Edit by edit: an antibody Fv against a Vibrio protein

The target is the UPF0125 protein GT360_06460 from Vibrio astriarenae, or possibly one domain of it: MRASVIYANQKDQLWLDVDVTSPATLLTAITASNIVRLFPEIDLETQKVGVFGKIKPLDSELVEGDRVEIYRPITFEDTELS

The starting Fv, numbered sequentially along its heavy (H:) and light (L:) chains, is: VH: QVQLVQSGAEVKKPGASVKVSCKASGYTFTSKNIHWVRQAPGQGLEYMGWIVTSSGTANYAQKFQGRVTMTRDTSISTVYMEVRRLRSDDTAVYYCATGPNQPGVWGQGTLVTVSS VL: DIVMTQSPSSLSASVGDRVTITCRASQNINFFLHWYQHEPGKAPKLLIYAANFLGGGVTSRFSGSGSGTDFTLTISTLQPEDFATYYCLQDFSRIPTFGGGTKVDIK

The predicted pose of the binder on its target:
Amino acid sequence: MRASVIYANQKDQLWLDVDVTSPATLLTAITASNIVRLFPEIDLETQKVGVFGKIKPLDSELVEGDRVEIYRPITFEDTELS
Amino acid sequence: QVQLVQSGAEVKKPGASVKVSCKASGYTFTSKNIHWVRQAPGQGLEYMGWIVTSSGTANYAQKFQGRVTMTRDTSISTVYMEVRRLRSDDTAVYYCATGPNQPGVWGQGTLVTVSS
Amino acid sequence: DIVMTQSPSSLSASVGDRVTITCRASQNINFFLHWYQHEPGKAPKLLIYAANFLGGGVTSRFSGSGSGTDFTLTISTLQPEDFATYYCLQDFSRIPTFGGGTKVDIK
């Protein structure tokens, strides 16, 4: 099953393809991508995730072609990069 | 080098169908989606839909649901977009585009003219 | 559908000017906003992806900023080759939507 995982902070973006065995979850895709090691600031306990703009629990079913999105929190800190 | 090459211009009558092809090269075809976008004369860009090339699953904008069909043939790295029951306001240049996820590399465009 | 409102719809500027184009989303789209340049008779070209990253081969005269609902494309020093129409695109939702476009005329 093919899917992808995307995260961007204000300096870098990664969009990683994954190929995982069904049945799989959003967490399965995130784990397979290794994106958390590449962006240590990601905290799946506090950050929302979703698929095509719909927030979903990490244990939600992964569907072929899903883009798993790890959202940045919208905070006052986001204005420091101007 | 990523490249998309589209089929040539077409002239159709109202009520007919048109099928535009988009052949990909320079990358693993099933690793990226294909998007379809059109521009009618004097208008802006209009997003039509996209297809997952690995599965063939298509997603259509509401305006085109029921009239547009997107398919692919992985053996020749080609996506097809068909518009049925053509109207004069379907006259446009039709573009395919690929990856990474947003439209990035675009085909040259295919003019479809619908006239009575 | 997520509605993308671009402004201005057109502008005229001189070579060397700083040009700013804005795009407003009808809802929060996080960083899922992209900018395209489109010249008549050519395919559209990706300029900026994910709000602020330069597309491949794009000159650093182009920059993007914003997140959430309000986004800006800036051309720092307008050149004759920048005569085109510019579009924002959101791909936050399953079905992406374009803004209405901004035509930039060199004057």
């Amino acid at each position: 099953m093919r899917a992808s995982v995307i995260y961007a902070n204000q300096k870098d973006q990664l969009w990683l393809d994954v190929d995982v065995t069904s049945p799989a979850t959003l967490l399965t895709a995130i784990t397979a991508s290794n994106i958390v090691r590449l962006f240590p600031e990601i905290d799946l306990e506090t950050q929302k995730v979703g698929v095509f703009g719909k927030i979903k629990p990490l244990d939600s079913e992964l569907v072929e072609g899903d883009r798993v999105e790890i959202y940045r929190p919208i905070t006052f800190e986001d204005t420091e990069l101007s | 080098q990523v490249q998309l090459v589209q089929s040539g211009a077409e002239v159709k009558k109202p009520g007919a169908s048109v099928k535009v092809s988009c052949k990909a090269s320079g990358y693993t075809f099933t690793s990226k989606n294909i998007h379809w976008v059109r521009q009618a004369p004097g208008q802006g860009l209009e997003y039509m839909g996209w297809i997952v090339t690995s599965s063939g699953t298509a997603n259509y904008a509401q305006k085109f649901q029921g009239r547009v069909t997107m398919t692919r043939d992985t053996s020749i790295s080609t996506v097809y977009m068909e518009v049925r029951r053509l109207r004069s306001d379907d006259t446009a240049v039709y573009y395919c585009a690929t990856g990474p996820n947003q439209p990035g590399v675009w085909g040259q465009g295919t003019l479809v003219t619908v006239s009575s | 559908d997520i509605v993308m409102t671009q402004s201005p719809s057109s502008l005229s500027a001189s070579v060397g000017d700083r040009v700013t184009i804005t795009c407003r989303a009808s809802q929060n789209i996080n960083f899922f906003l992209h900018w395209y340049q489109h010249e008549p008779g050519k395919a559209p070209k990706l300029l900026i992806y994910a709000a602020n990253f330069l597309g491949g081969g794009v000159t650093s005269r182009f920059s993007g900023s914003g997140s959430g609902t309000d986004f800006t494309l800036t051309i720092s020093t307008l050149q004759p080759e920048d005569f085109a129409t510019y579009y924002c695109l959101q791909d936050f939702s399953r079905i992406p939507t374009f803004g209405g476009g901004t035509k930039v005329d060199i004057k």

Every structure and every effect on binding described here is computed rather than measured.

The first candidate carries H:S31→R, and the predicted verdict is unchanged binding. In CDR-H1, the serine only grazes target residues R2 and D17 (target residues carry no prefix). Arginine reaches far enough to lie against R2, but brings two positive charges together, so added contact and repulsion may cancel. The starting design remains the incumbent, the best design so far.

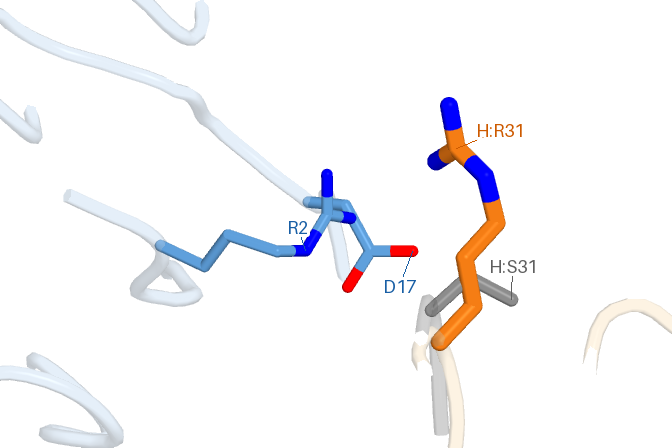
H:S31→R beside target R2 and D17, with the old side chain in gray, the new one in orange and target residues in blue. In every panel, a dashed line is a polar contact in that particular model; the text counts only contacts that most of the models share.

In the H:S55→G variant, the modelled bond with the target is far stronger than in the incumbent. This CDR-H2 serine rests against E64, whereas glycine hydrogen-bonds to E64 through its backbone. Its neighbors engage too: H:T57 gains a backbone hydrogen bond to E64, H:V52 meets E64, and H:W50 meets G65. The light chain gives up contacts with Y7, Y71 and R72. Glycine has no side chain and unusual backbone freedom, which probably lets the loop settle around the glutamate. This candidate becomes the incumbent.

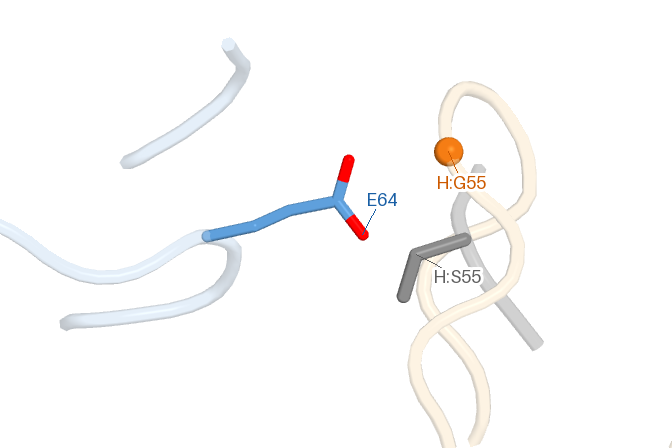
H:S55→G with target E64.

Next comes H:V52→D, which the model suggests hurts binding. Aspartate trades the valine's contact with E64 for a salt bridge to R2, and the Fv moves on the target. Light-chain contacts return, but the hydrogen bonds from H:G55 to E64 and H:S31 to R2 go, as does the contact of H:W50 with G65. A new salt bridge apparently cannot pay for disturbing the loop, and the edit is dropped.

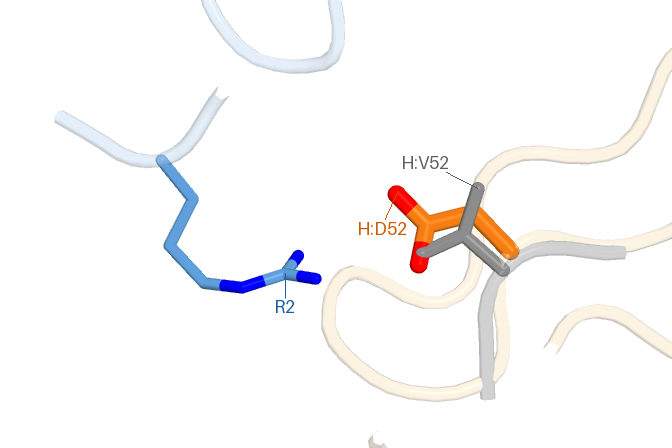
H:V52→D with target R2, the old binder overlaid on the new pose.

Under H:T57→A, predicted binding is impaired. This CDR-H2 threonine lies against E64 and hydrogen-bonds to it through both backbone and side chain. Alanine lacks the hydroxyl and keeps no lasting contact with the target. H:S54 picks up a hydrogen bond to E64, but that appears to be a poor replacement, so threonine stays.

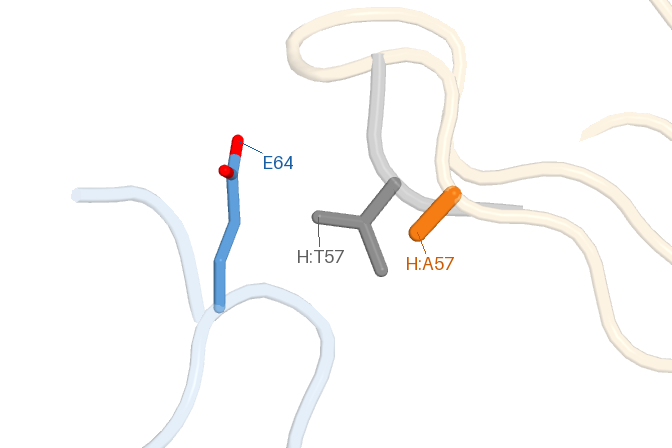
H:T57→A with target E64.

With H:Q102→W, the Fv is expected to bind about as well as the incumbent. The CDR-H3 glutamine only brushes W15, while tryptophan spreads across I6, Q13 and W15, and L:Y49 also gains contact with Q13. The contacts do not explain why this brings no benefit, a reminder that more contact need not mean a better design. The edit is not kept.

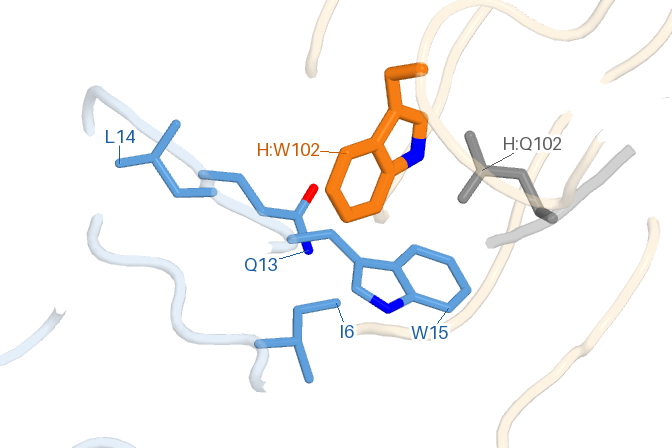
H:Q102→W with target I6, Q13, L14 and W15, the old binder overlaid on the new pose.

For H:N101→H, the computed verdict is improved binding. The CDR-H3 asparagine both touches and hydrogen-bonds to W15. Histidine keeps the contact, although the hydrogen bond is not seen in this candidate. Its flat aromatic ring may be a better partner for the tryptophan than a small amide is. The edit joins H:G55 in the new incumbent.

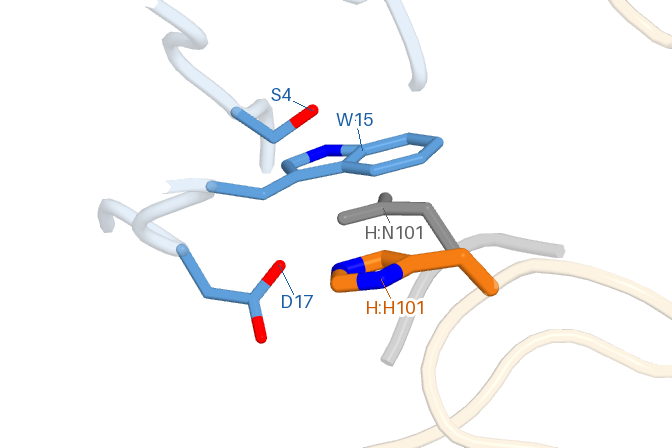
H:N101→H with target S4, W15 and D17.

In the L:D91→N variant, the predicted association is about as strong as in the incumbent. This CDR-L3 residue hydrogen-bonds to R67 through its backbone, which either amino acid can do. The negative charge thus seems dispensable here, and the loss of L:F31's contact with A8 has no evident cost. The incumbent stands.

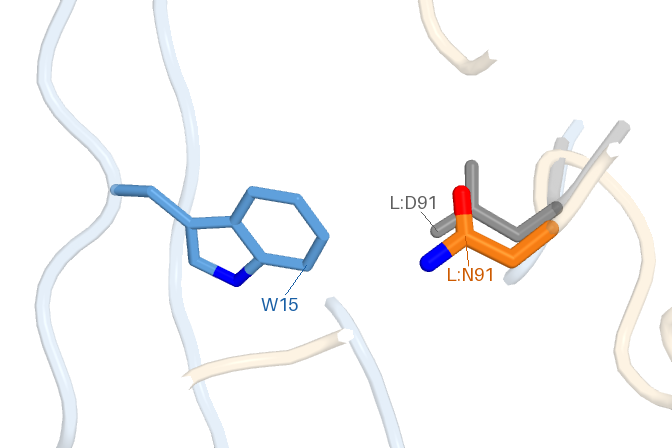
L:D91→N with target W15.

The edit H:G55→P appears, in the model, to hurt binding badly. Proline touches E64, but it has no backbone NH to donate and its ring restricts the loop's shape. The hydrogen bond to E64 disappears, along with the contacts of H:W50 with G65, H:V52 with E64 and H:S54 with R2. CDR-L3 gains a salt bridge to R67 and a backbone hydrogen bond to G53, evidently too little to compensate. Glycine stays.

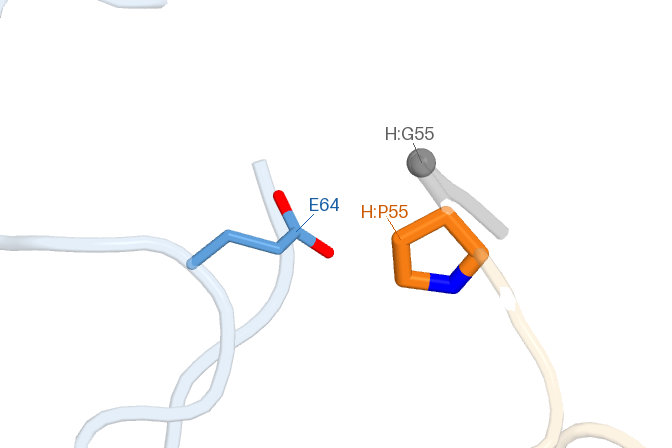
H:G55→P with target E64.

Computed binding under H:S31→G is preserved. The serine makes only glancing contact with R2, and glycine forms a backbone hydrogen bond to it. Since serine, arginine and glycine all fare alike, the side chain here probably contributes little. The incumbent keeps its serine.

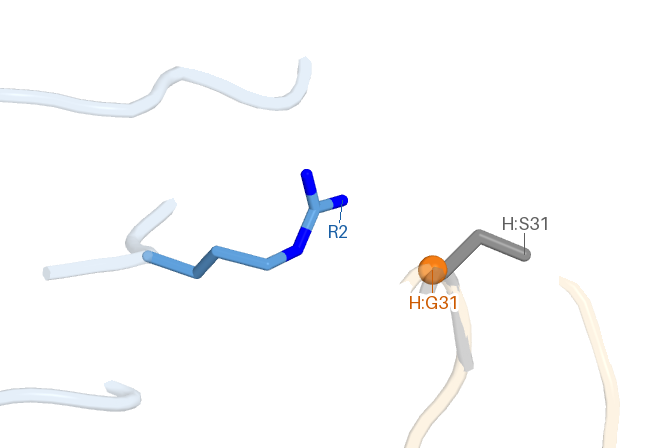
H:S31→G with target R2.

As a variant of the incumbent, H:W50→N is predicted to be a much weaker binder. The CDR-H2 tryptophan covers F52 and G65, and the small, polar asparagine holds on to neither. H:T57 also loses its close fit against E64, although H:S54 gains a hydrogen bond there. The broad indole ring likely both buries nonpolar target surface and supports the neighboring contacts. The edit is discarded.

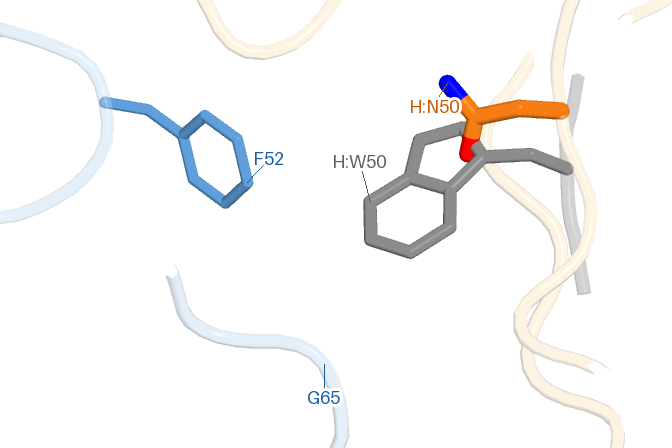
H:W50→N with target F52 and G65.

The predicted verdict on L:F31→I is essentially unchanged binding. In CDR-L1, the phenylalanine lies against I6, A8 and Q13, while isoleucine merely skims Q13. The contacts give no reason why this loss is tolerated, though the result suggests the ring is not a major anchor. The incumbent is retained.

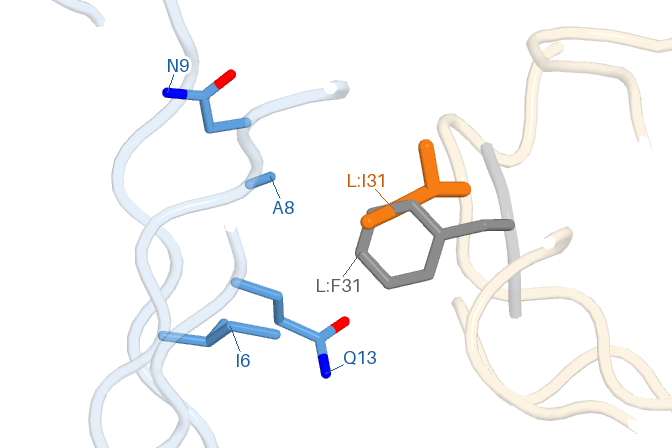
L:F31→I with target I6, A8, N9 and Q13.

In the L:F32→W variant, the modelled bond with the target is weaker than in the incumbent. Both rings at this CDR-L1 position touch I6, W15 and R67, so the contacts leave the decline unexplained. The larger ring may simply fit the space less comfortably. Phenylalanine stays.

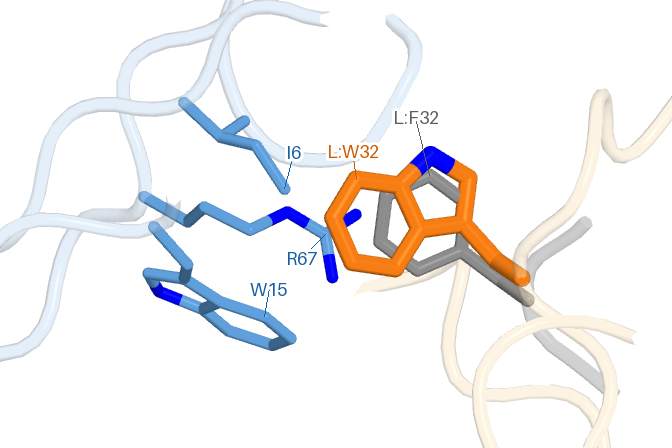
L:F32→W with target I6, W15 and R67.

By the model's account, H:V52→T seems to hurt binding. Threonine is shaped like valine, keeps the contact with E64 and adds a hydrogen bond to it, as does H:S54. However, H:T57 loses both its backbone hydrogen bond and its snug contact with E64. Taken with the aspartate result, this suggests that a polar group at H:52 disrupts an arrangement that nonpolar valine supports. The edit is not adopted.

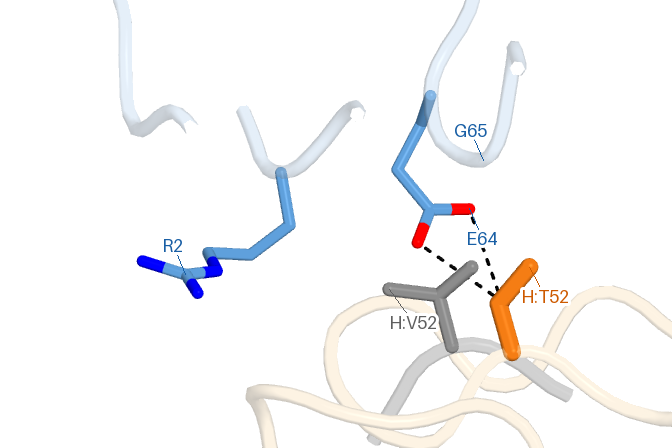
H:V52→T with target R2, E64 and G65.

Predicted binding under H:G55→N is severely impaired. Asparagine touches E64, but the backbone hydrogen bonds to E64 from both H:55 and H:T57 vanish, and H:W50 leaves G65. New polar contacts from H:S54 and CDR-L3 do not rescue it. Asparagine does have a backbone NH, so the trouble at this position probably goes beyond proline's missing donor. The incumbent holds.

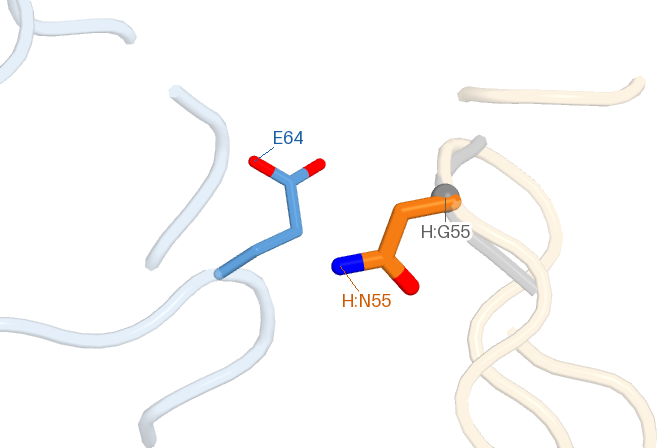
H:G55→N with target E64, the old binder overlaid on the new pose.

The H:G55→Y variant is expected to bind far more weakly than the incumbent. Tyrosine lies across R2 and E64 in place of glycine's backbone hydrogen bond, and the Fv sits differently on the target. The light chain picks up Q10 and R72, while H:W50 loses G65 and H:V52 loses E64. Bulk here seems to push the loop out of its seat, and glycine is kept.

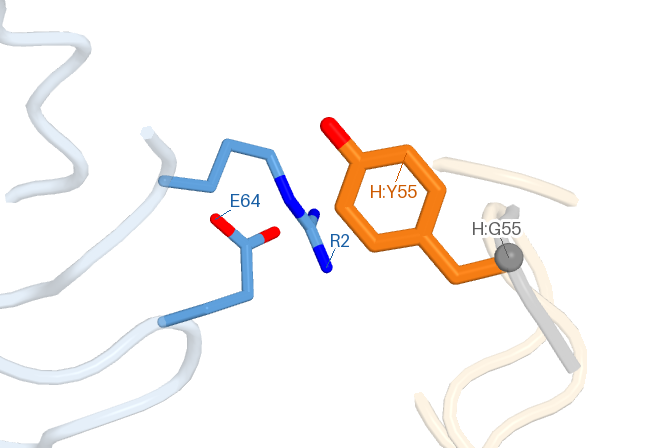
H:G55→Y with target R2 and E64, the old binder overlaid on the new pose.

For L:N30→I together with L:F92→L, the computed verdict is improved binding. In CDR-L1, the asparagine has no persistent partner in the incumbent, whereas isoleucine rests against Y71. In CDR-L3, leucine keeps the phenylalanine's contact with G53 and backbone hydrogen bond to R67, and also reaches F52. Each edit sets an aliphatic side chain against an aromatic target residue, a plausible source of the gain, but neither is tested alone. Both enter the incumbent.

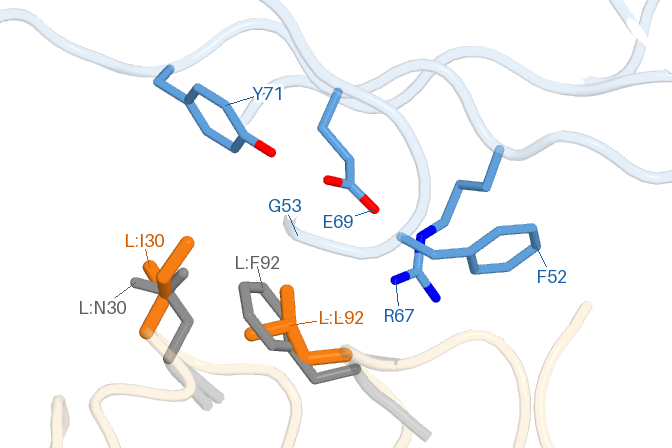
L:N30→I and L:F92→L with target F52, G53, R67, E69 and Y71.

The pair H:G55→D and L:I30→S is predicted to hurt binding greatly. Aspartate places a negative charge beside E64 and gives up the backbone hydrogen bond, while H:T57 loses its own and H:W50 and H:V52 lose contacts. Serine at L:30 lets go of Y71. Hydrogen bonds gained by H:T30, H:S54 and H:H101 do not offset this. The other results at H:55 make aspartate a likely contributor, but the two effects cannot be separated. Neither edit is kept.

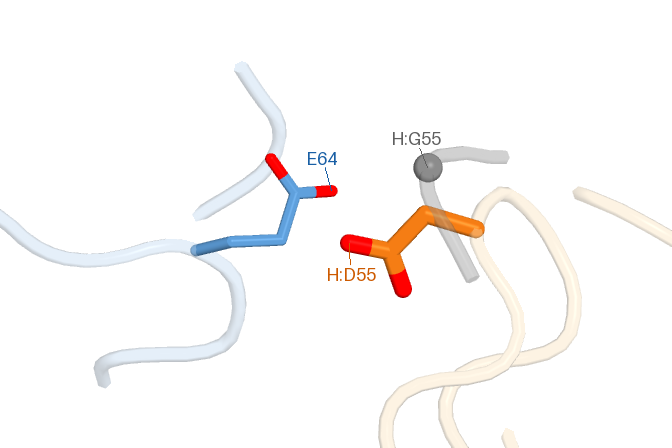
H:G55→D with target E64.

The best design overall carries H:S55→G, H:N101→H, L:N30→I and L:F92→L. Its interface is modelled with confidence, and it is predicted to bind far better than the starting Fv: VH: QVQLVQSGAEVKKPGASVKVSCKASGYTFTSKNIHWVRQAPGQGLEYMGWIVTSGGTANYAQKFQGRVTMTRDTSISTVYMEVRRLRSDDTAVYYCATGPHQPGVWGQGTLVTVSS VL: DIVMTQSPSSLSASVGDRVTITCRASQNIIFFLHWYQHEPGKAPKLLIYAANFLGGGVTSRFSGSGSGTDFTLTISTLQPEDFATYYCLQDLSRIPTFGGGTKVDIK

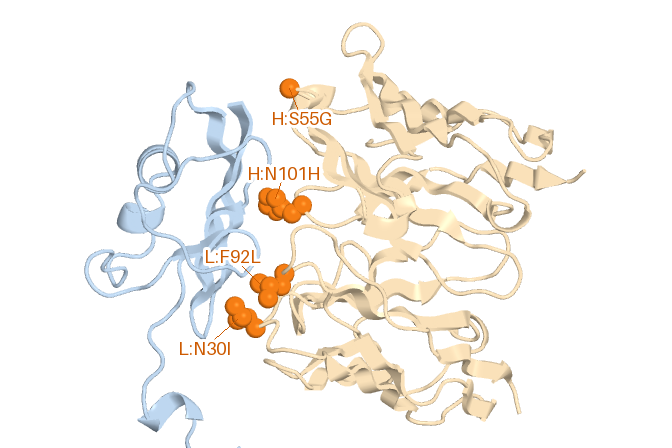
The whole final complex, with the target in pale blue, the binder in pale orange and the side chains that differ from the start as orange spheres.

The predictions favor, above all, a CDR-H2 that fits closely around target E64 and G65. That means glycine at H:55 for its backbone hydrogen bond, threonine at H:57 to hydrogen-bond to E64, nonpolar valine at H:52, and a large aromatic at H:50 over F52 and G65. Against W15 they prefer histidine to asparagine at H:101. On the light chain they favor phenylalanine at L:32 beside I6 and R67, and, as a pair, aliphatic residues at L:30 and L:92 against Y71 and F52. R67 is held by backbone hydrogen bonds from L:91 and L:92, with no evident need for a charge at L:91.

H:31, H:102 and L:31 tolerate the replacements tried but gain nothing from them. The predictions argue against any of the tested side chains at H:55, polar residues at H:52, smaller ones at H:50 or H:57, and a larger ring at L:32. They also warn against adding a hydrogen bond or salt bridge at the expense of the loop's existing hold on E64.